# Fitting a minibinder to the edge of a transposase sheet

A histidine, flanked by a tyrosine and a phenylalanine, sits on a strand of an IS200/IS605 family transposase from a Chloroflexota bacterium. This protein is the target for a 63-residue minibinder.

Target sequence: MGNERVYGHVTFHPYQRSEALWEEVEDYFYELAADVATRLGFEIIEMVAMPDHVHLLLCMPPWLKVVDVIGQIKGYSARRILQGYPELRGDMKSPGFWAAGYHFVRHTEASLPKVLRYIETQKARGGLE

Starting binder: RRYWNMSREEFAEYLRFVLDLLAEGLVEVYWYDADGRPSPLPLAPMDAAEFRALMRRYGIEPR

The predicted pose of the binder on its target:
Amino acid sequence: MGNERVYGHVTFHPYQRSEALWEEVEDYFYELAADVATRLGFEIIEMVAMPDHVHLLLCMPPWLKVVDVIGQIKGYSARRILQGYPELRGDMKSPGFWAAGYHFVRHTEASLPKVLRYIETQKARGGLE
Amino acid sequence: RRYWNMSREEFAEYLRFVLDLLAEGLVEVYWYDADGRPSPLPLAPMDAAEFRALMRRYGIEPR
């Protein structure tokens, strides 16, 4: 029976790797992802956004399945983003906002202090205010 | 702000950091081919050569 929290980084991108994640969409996505986190009971430690992809550092209790967590994040955000920004449907030439699939980096206990230190160092340089 | 925007160079450094951890056997990297569906196979973690190829697909040269 696992009592340890699961830390991991997930990466996914819009359909055809389009550059659909401009500032307003990034902000909205974060709010939507945070809503999912509250509802399911996991934590978003950090989000890294570039115009053509998203990377999330997550911490979740061991009874949550990664596929369920990511499926909810992608599914809910896609619906809400396309409702709020319907012009993105035409630009993406796709029925969905996100490309299928994602990459997940699962951390071990040995790697966790290294990644947490890395993130804190980057926040100090990047100016999270 | 609840998140950190990375420049492309900062993201490249991050991916190189992950590559180092992977090469040391400190992380496991998986690709999921469909949202919420089990991958038929393989379930094995991605190795360093596969991760280098992924970095190049993002337009980032590994070290």

Every gain, loss and tie below, like every structure, is computed rather than measured. Each variant is compared with the parent sequence, the best design up to that point, and its mutations carry forward only if it does better.

## The binder's strand and helices

The first variant combines Y32K in the binder's strand with D35N in a loop. The starting design has no reliable placement on the target, so neither old residue has known contacts. At a quick pass, the pair seems neutral for predicted binding. The placement remains uncertain, offering no explanation.

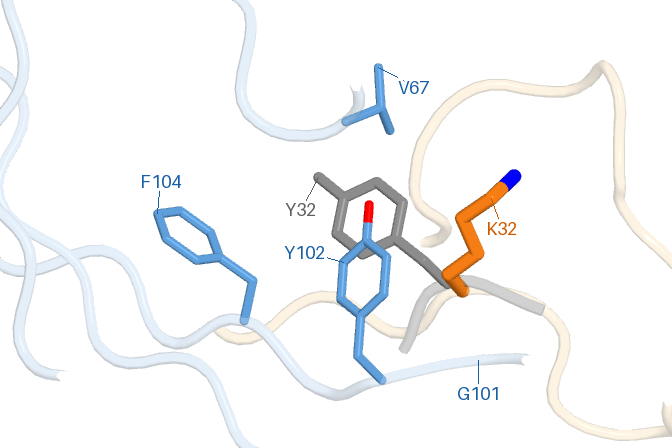
Y32K near target V67, G101, Y102 and F104, with the old side chain gray, the new one orange and target residues blue. Dashes in these pictures mark polar contacts in a single prediction; a bond that most other predictions lack is treated as absent in the text.

Y14F in helix 1 and F51Y in helix 2 also replace residues with no assignable contacts. The prediction: a better binder, and the new parent sequence. A defined complex emerges, with F14 against target H9, H55 and Y118, and Y51 grazing target H103. Losing a hydroxyl may help position 14 settle among those rings, though either mutation could be responsible.

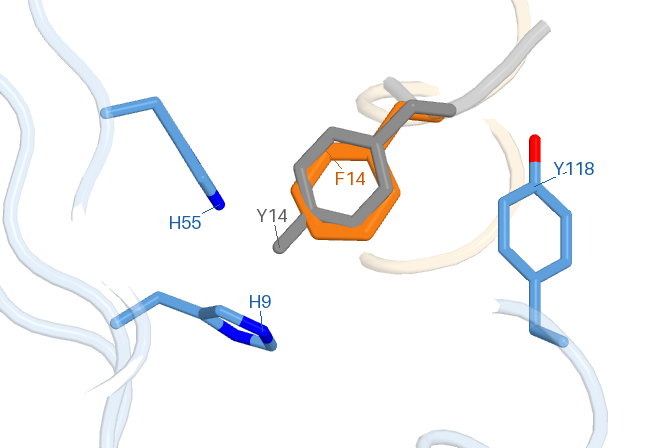
Y14F beside target H9, H55 and Y118.

V27Y and Y32V both alter the strand. V27 rests on target V105 and H107, while Y32 contacts target V67, Y102 and F104 and pairs its backbone with Y102. Within the binding region, these mutations strongly disfavor predicted binding. The binder loses its clear placement, perhaps because tyrosine crowds one site while valine underfills the other.

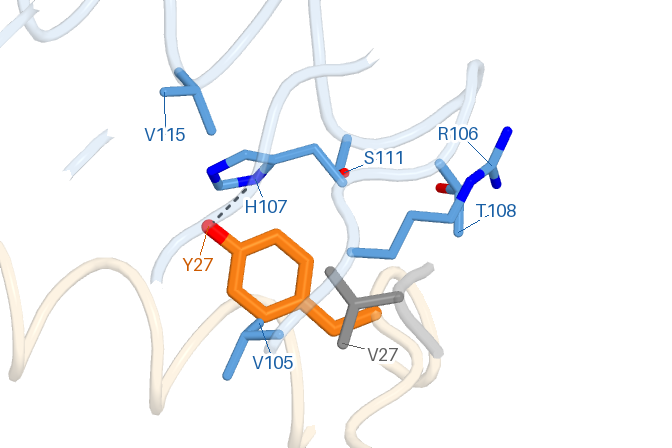
V27Y among target V105, R106, H107, T108, S111 and V115.

## The loops and the strand pairing

R8E reverses a helix 1 charge that bridges to target D52 but lies near target R17. L26A trims a loop leucine that leans on target K114 and hydrogen-bonds through its backbone to target T108 and S111. Introduced together, they compromise predicted affinity. No dependable complex results, and repulsion from D52 or lost leucine packing could be why.

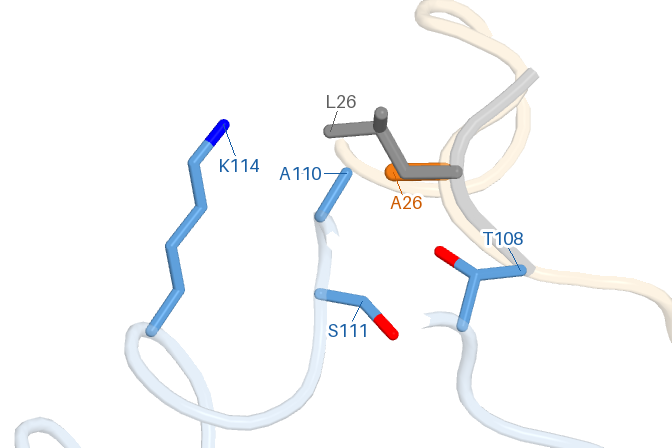
L26A near target T108, A110, S111 and K114.

V27F enlarges the valine lying on target V105 and H107, and L54Y enlarges a helix 2 leucine touching target H103. Modelled engagement of the target wanes sharply. The binder's position becomes uncertain, again suggesting little room for a ring at 27, although L54Y may contribute.

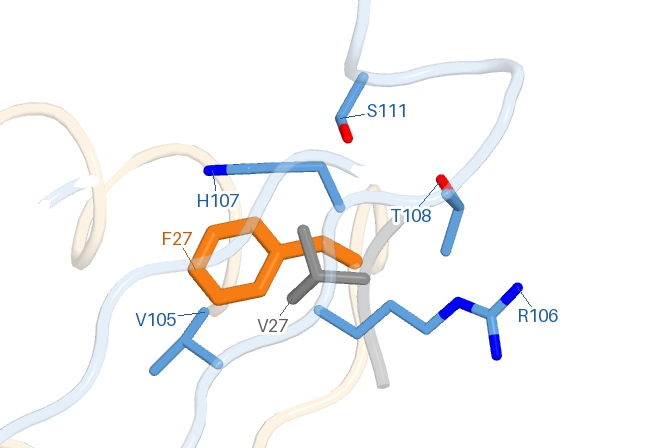
V27F beside target V105, R106, H107, T108 and S111.

Y3F changes a loop tyrosine that contacts target E26, D27, Y30 and M47 and hydrogen-bonds to D27. L26G removes the side chain resting on target K114. At first look, the pair seems to hurt predicted binding. No clear arrangement survives, possibly because the hydroxyl is gone or glycine loosens its loop.

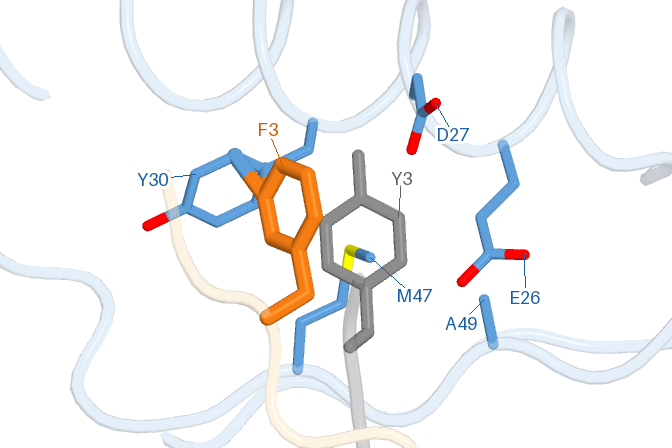
Y3F with target E26, D27, Y30, M47 and A49.

N5F replaces a loop residue that brushes target E26 and A49, while Y30N replaces a strand residue whose backbone pairs with target F104. The computed verdict: a worse binder, with no settled position. Asparagine suits strands less well than tyrosine, and phenylalanine may be too bulky for the loop.

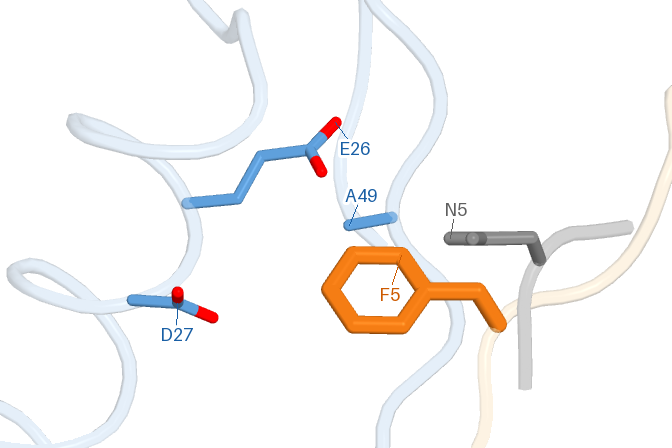
N5F near target E26, D27 and A49.

F11L and V29M alter the side chains lying against target M50 and V105, respectively. These interface changes disfavor modelled binding. The complex is no longer well defined, and since both replacements are hydrophobic, shape may matter as much as greasiness.

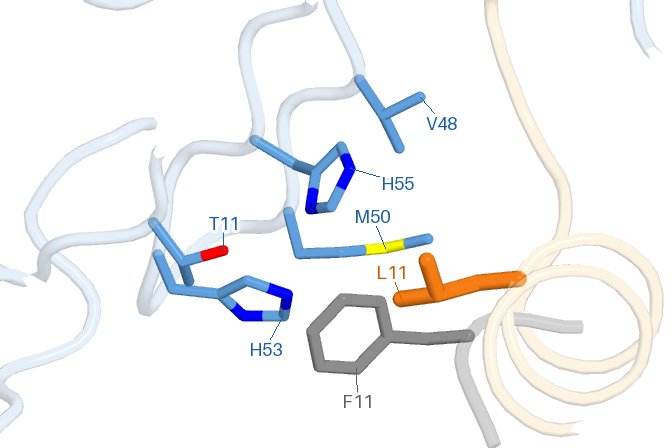
F11L among target T11, V48, M50, H53 and H55.

E28N changes a residue whose backbone pairs with target R106, and L54V shortens the leucine on target H103. With both introduced, expected affinity is compromised. Those contacts persist and binder R8 gains target M50, but binder Y3 loses its packing on target E26 and its hydrogen bond to D27, while binder W4 leaves target V48. The cost may therefore be indirect.

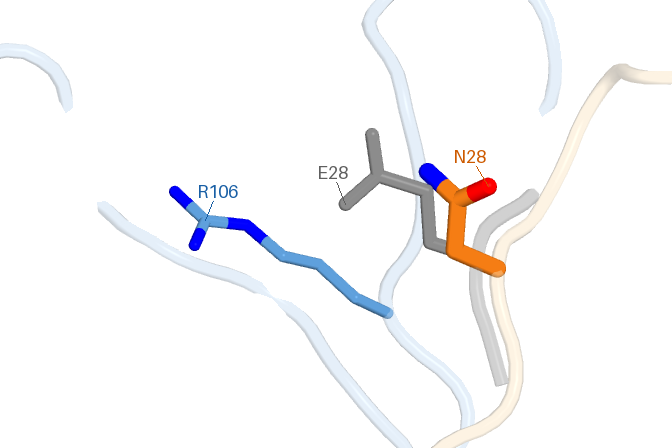
E28N beside target R106.

## Helix 1 and the neighboring strand

F14L removes the ring nestled against target H9, H55 and Y118, and D33A trims a loop residue skimming target A100 and G101. Predicted engagement persists essentially unchanged, so the parent sequence stays. L14 gives up the histidines but keeps Y118, adding a backbone hydrogen bond to it. A33 skims the same residues, and binder R8 reaches target M50. The gains may offset the losses.

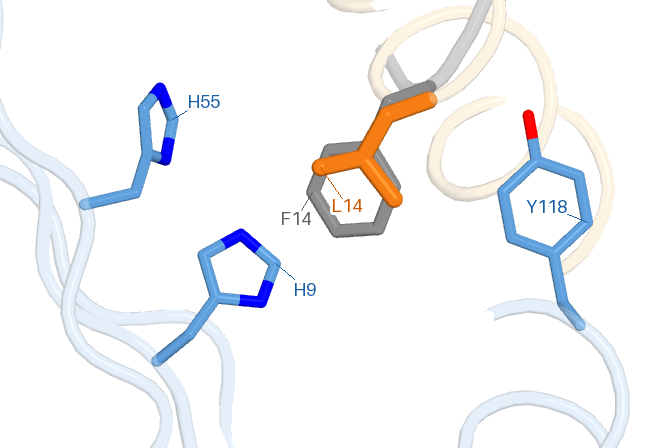
F14L with target H9, H55 and Y118.

R2I replaces a loop residue with no steady target contact, and V29I lengthens the valine on target V105. On a quick reading, the variant seems to hurt predicted binding. I2 grazes target Y30 and E46, and I29 keeps V105, but binder Y58 loses target H103. A small packing shift may spread across the interface.

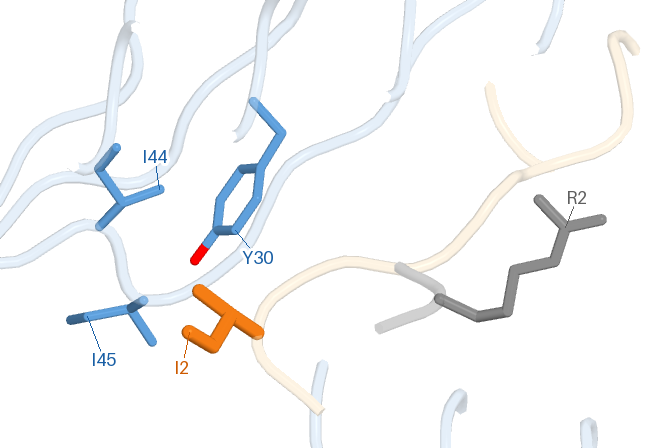
R2I near target Y30, I44 and I45, with the old binder laid onto the new pose.

R2K swaps that same free arginine, while F17D replaces a helix 1 ring lying across target K114, V115 and Y118. The prediction: a far worse binder. It has no trustworthy placement. Aspartate is the likelier cause, since a short, charged group is a poor substitute for a broad nonpolar surface.

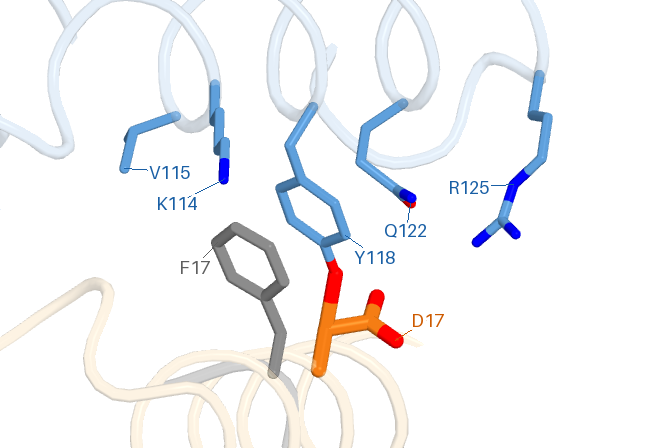
F17D beside target K114, V115, Y118, Q122 and R125.

L26S and V27F change neighbors, the first touching target T108, S111 and K114 and the second target V105 and H107. In this part of the binding region, the pair heavily disfavors computed binding. The binder finds no definite seat, consistent with lost leucine packing, crowding at 27, or both.

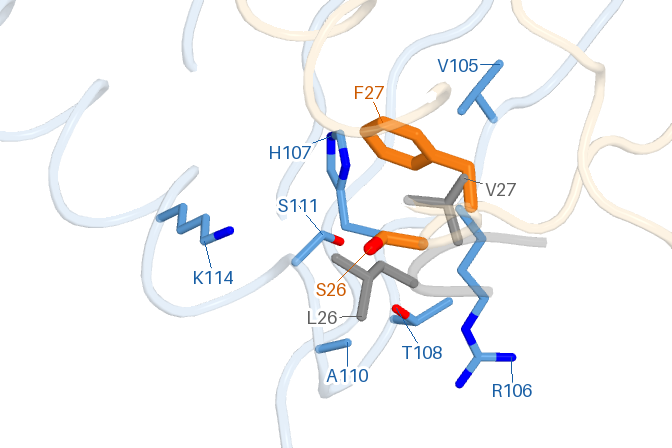
L26S and V27F among target V105, R106, H107, T108, A110, S111 and K114.

V29A shrinks the valine on target V105, and Y30E puts a charge on the residue paired with target F104. Together they lower predicted affinity and leave the placement unresolved. Both replacements are weaker strand formers, which could undermine the backbone pairing.

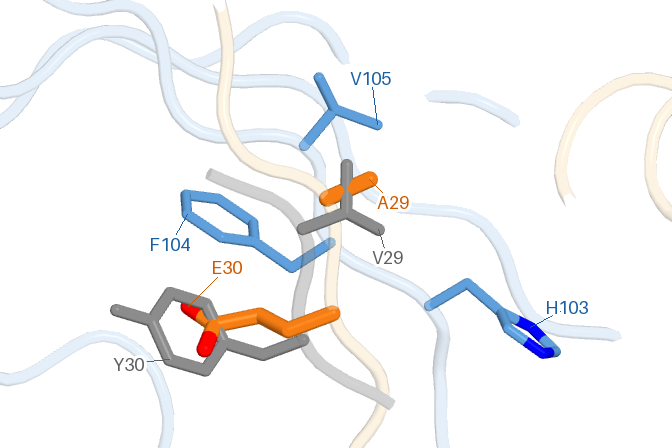
Y30E and V29A opposite target H103, F104 and V105.

## The N-terminal loop and the target's helix

N5G removes the side chain brushing target E26 and A49, and V18T makes a helix 1 contact with target V105 more polar. Modelled engagement intensifies greatly, and this variant becomes the parent sequence.

The binder shifts, with G5 lightly touching target D52 and H53 and T18 lying against target H103. Binder W4 gains target T11, F12 and H13, while binder Y3 gives up packing on target E26 and M47 and its hydrogen bond to D27. Glycine's flexibility may let the tryptophan settle, and threonine may suit a histidine neighbor, but their effects cannot be separated.

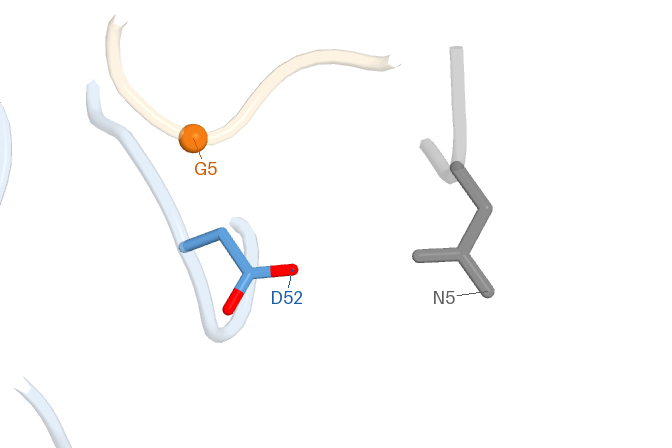
N5G near target D52, with the old binder laid onto the new pose.

L21H changes a helix 1 leucine resting on target S111 and K114. Y32W enlarges the ring now against target G101 and Y102. In brief, the pair seems to hurt predicted binding. W32 keeps its contacts and backbone pairing and adds target A100, but H21 loses S111, and binder L26 loses its hydrogen bond to target T108. Histidine may fit this corner less snugly than leucine.

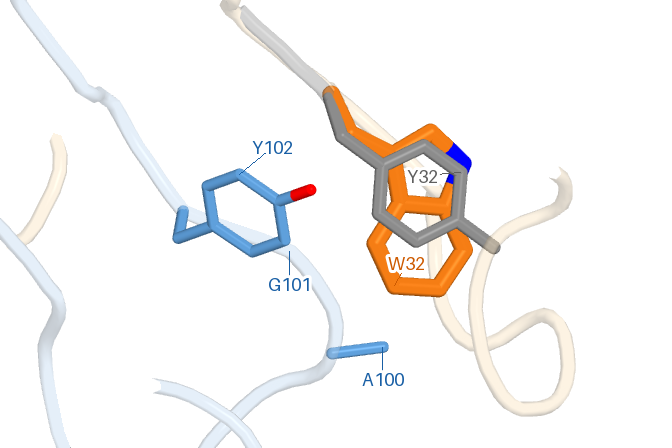
Y32W beside target A100, G101 and Y102.

L26E alters the residue whose backbone bonds to target T108, and V27Q replaces the valine on target V105 and H107. The computed result: a much worse binder. E26 only grazes T108, while Q27 keeps V105 but trades H107 for a hydrogen bond to target S111. Binder L21 moves from target S111 and K114 to H107. The new polar bond apparently cannot repay the disrupted packing.

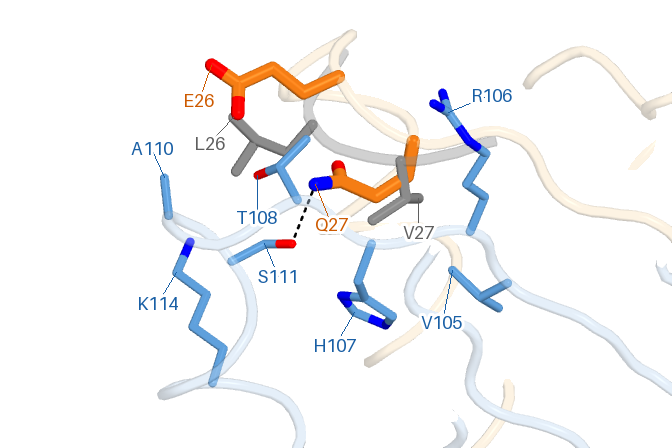
V27Q and L26E among target V105, R106, H107, T108, A110, S111 and K114.

L15G removes a side chain just reaching target H103, and F17N replaces the ring on target K114, V115 and Y118. These helix 1 mutations strongly disfavor predicted binding. No reliable complex remains. Glycine may destabilize the helix, and asparagine probably cannot cover the nonpolar patch.

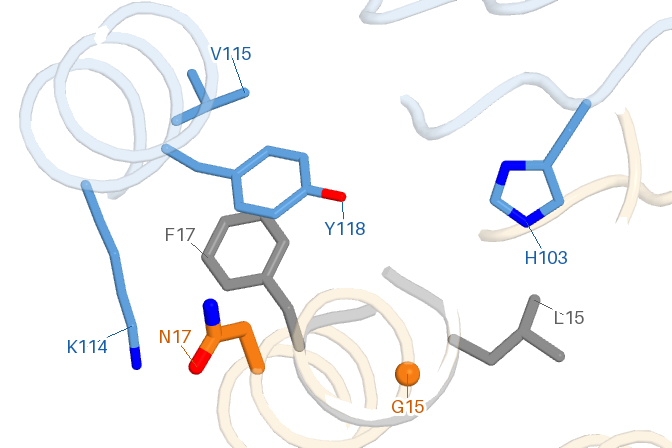
F17N and L15G near target H103, K114, V115 and Y118.

## The whole interface

The best design overall carries Y14F, F51Y, N5G and V18T, and is predicted to bind far better than the start.

Final binder: RRYWGMSREEFAEFLRFTLDLLAEGLVEVYWYDADGRPSPLPLAPMDAAEYRALMRRYGIEPR

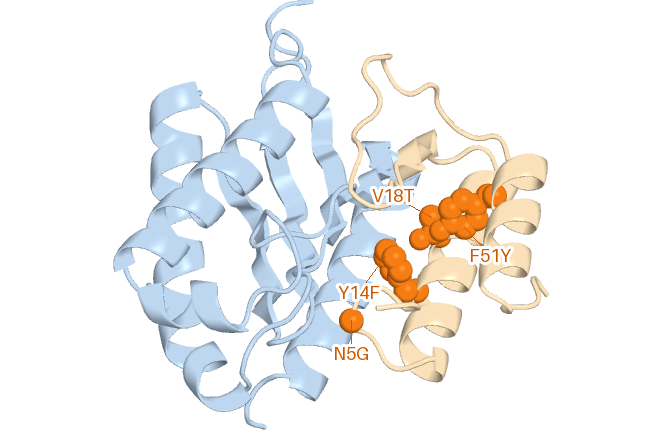
The final complex, with the target pale blue, the binder pale orange and side chains that differ from the start as orange spheres.

The predictions favor a binder that extends the target's sheet, with the backbones of binder E28, Y30 and Y32 pairing with target R106, F104 and Y102. Compact valines at binder positions 27 and 29 cover target V105, and the backbone of binder L26 bonds to target T108.

Against the target's helix, they favor hydrophobic side chains at binder positions 14, 17 and 21, with binder E13 forming a salt bridge to target R125. Position 14 accepts phenylalanine or, at least alongside D33A, leucine. Target H103 is surrounded by binder W4, F14, T18, W31 and Y51, a mostly aromatic set, in an arrangement that appears with glycine at 5 and threonine at 18.

Because the mutations come in pairs, the warnings are inferences. The predictions argue most strongly against a ring or glutamine at binder position 27 and a small polar or charged residue at 17. They also favor keeping leucine at 26, valine at 29 and a strand-friendly side chain such as tyrosine at 30.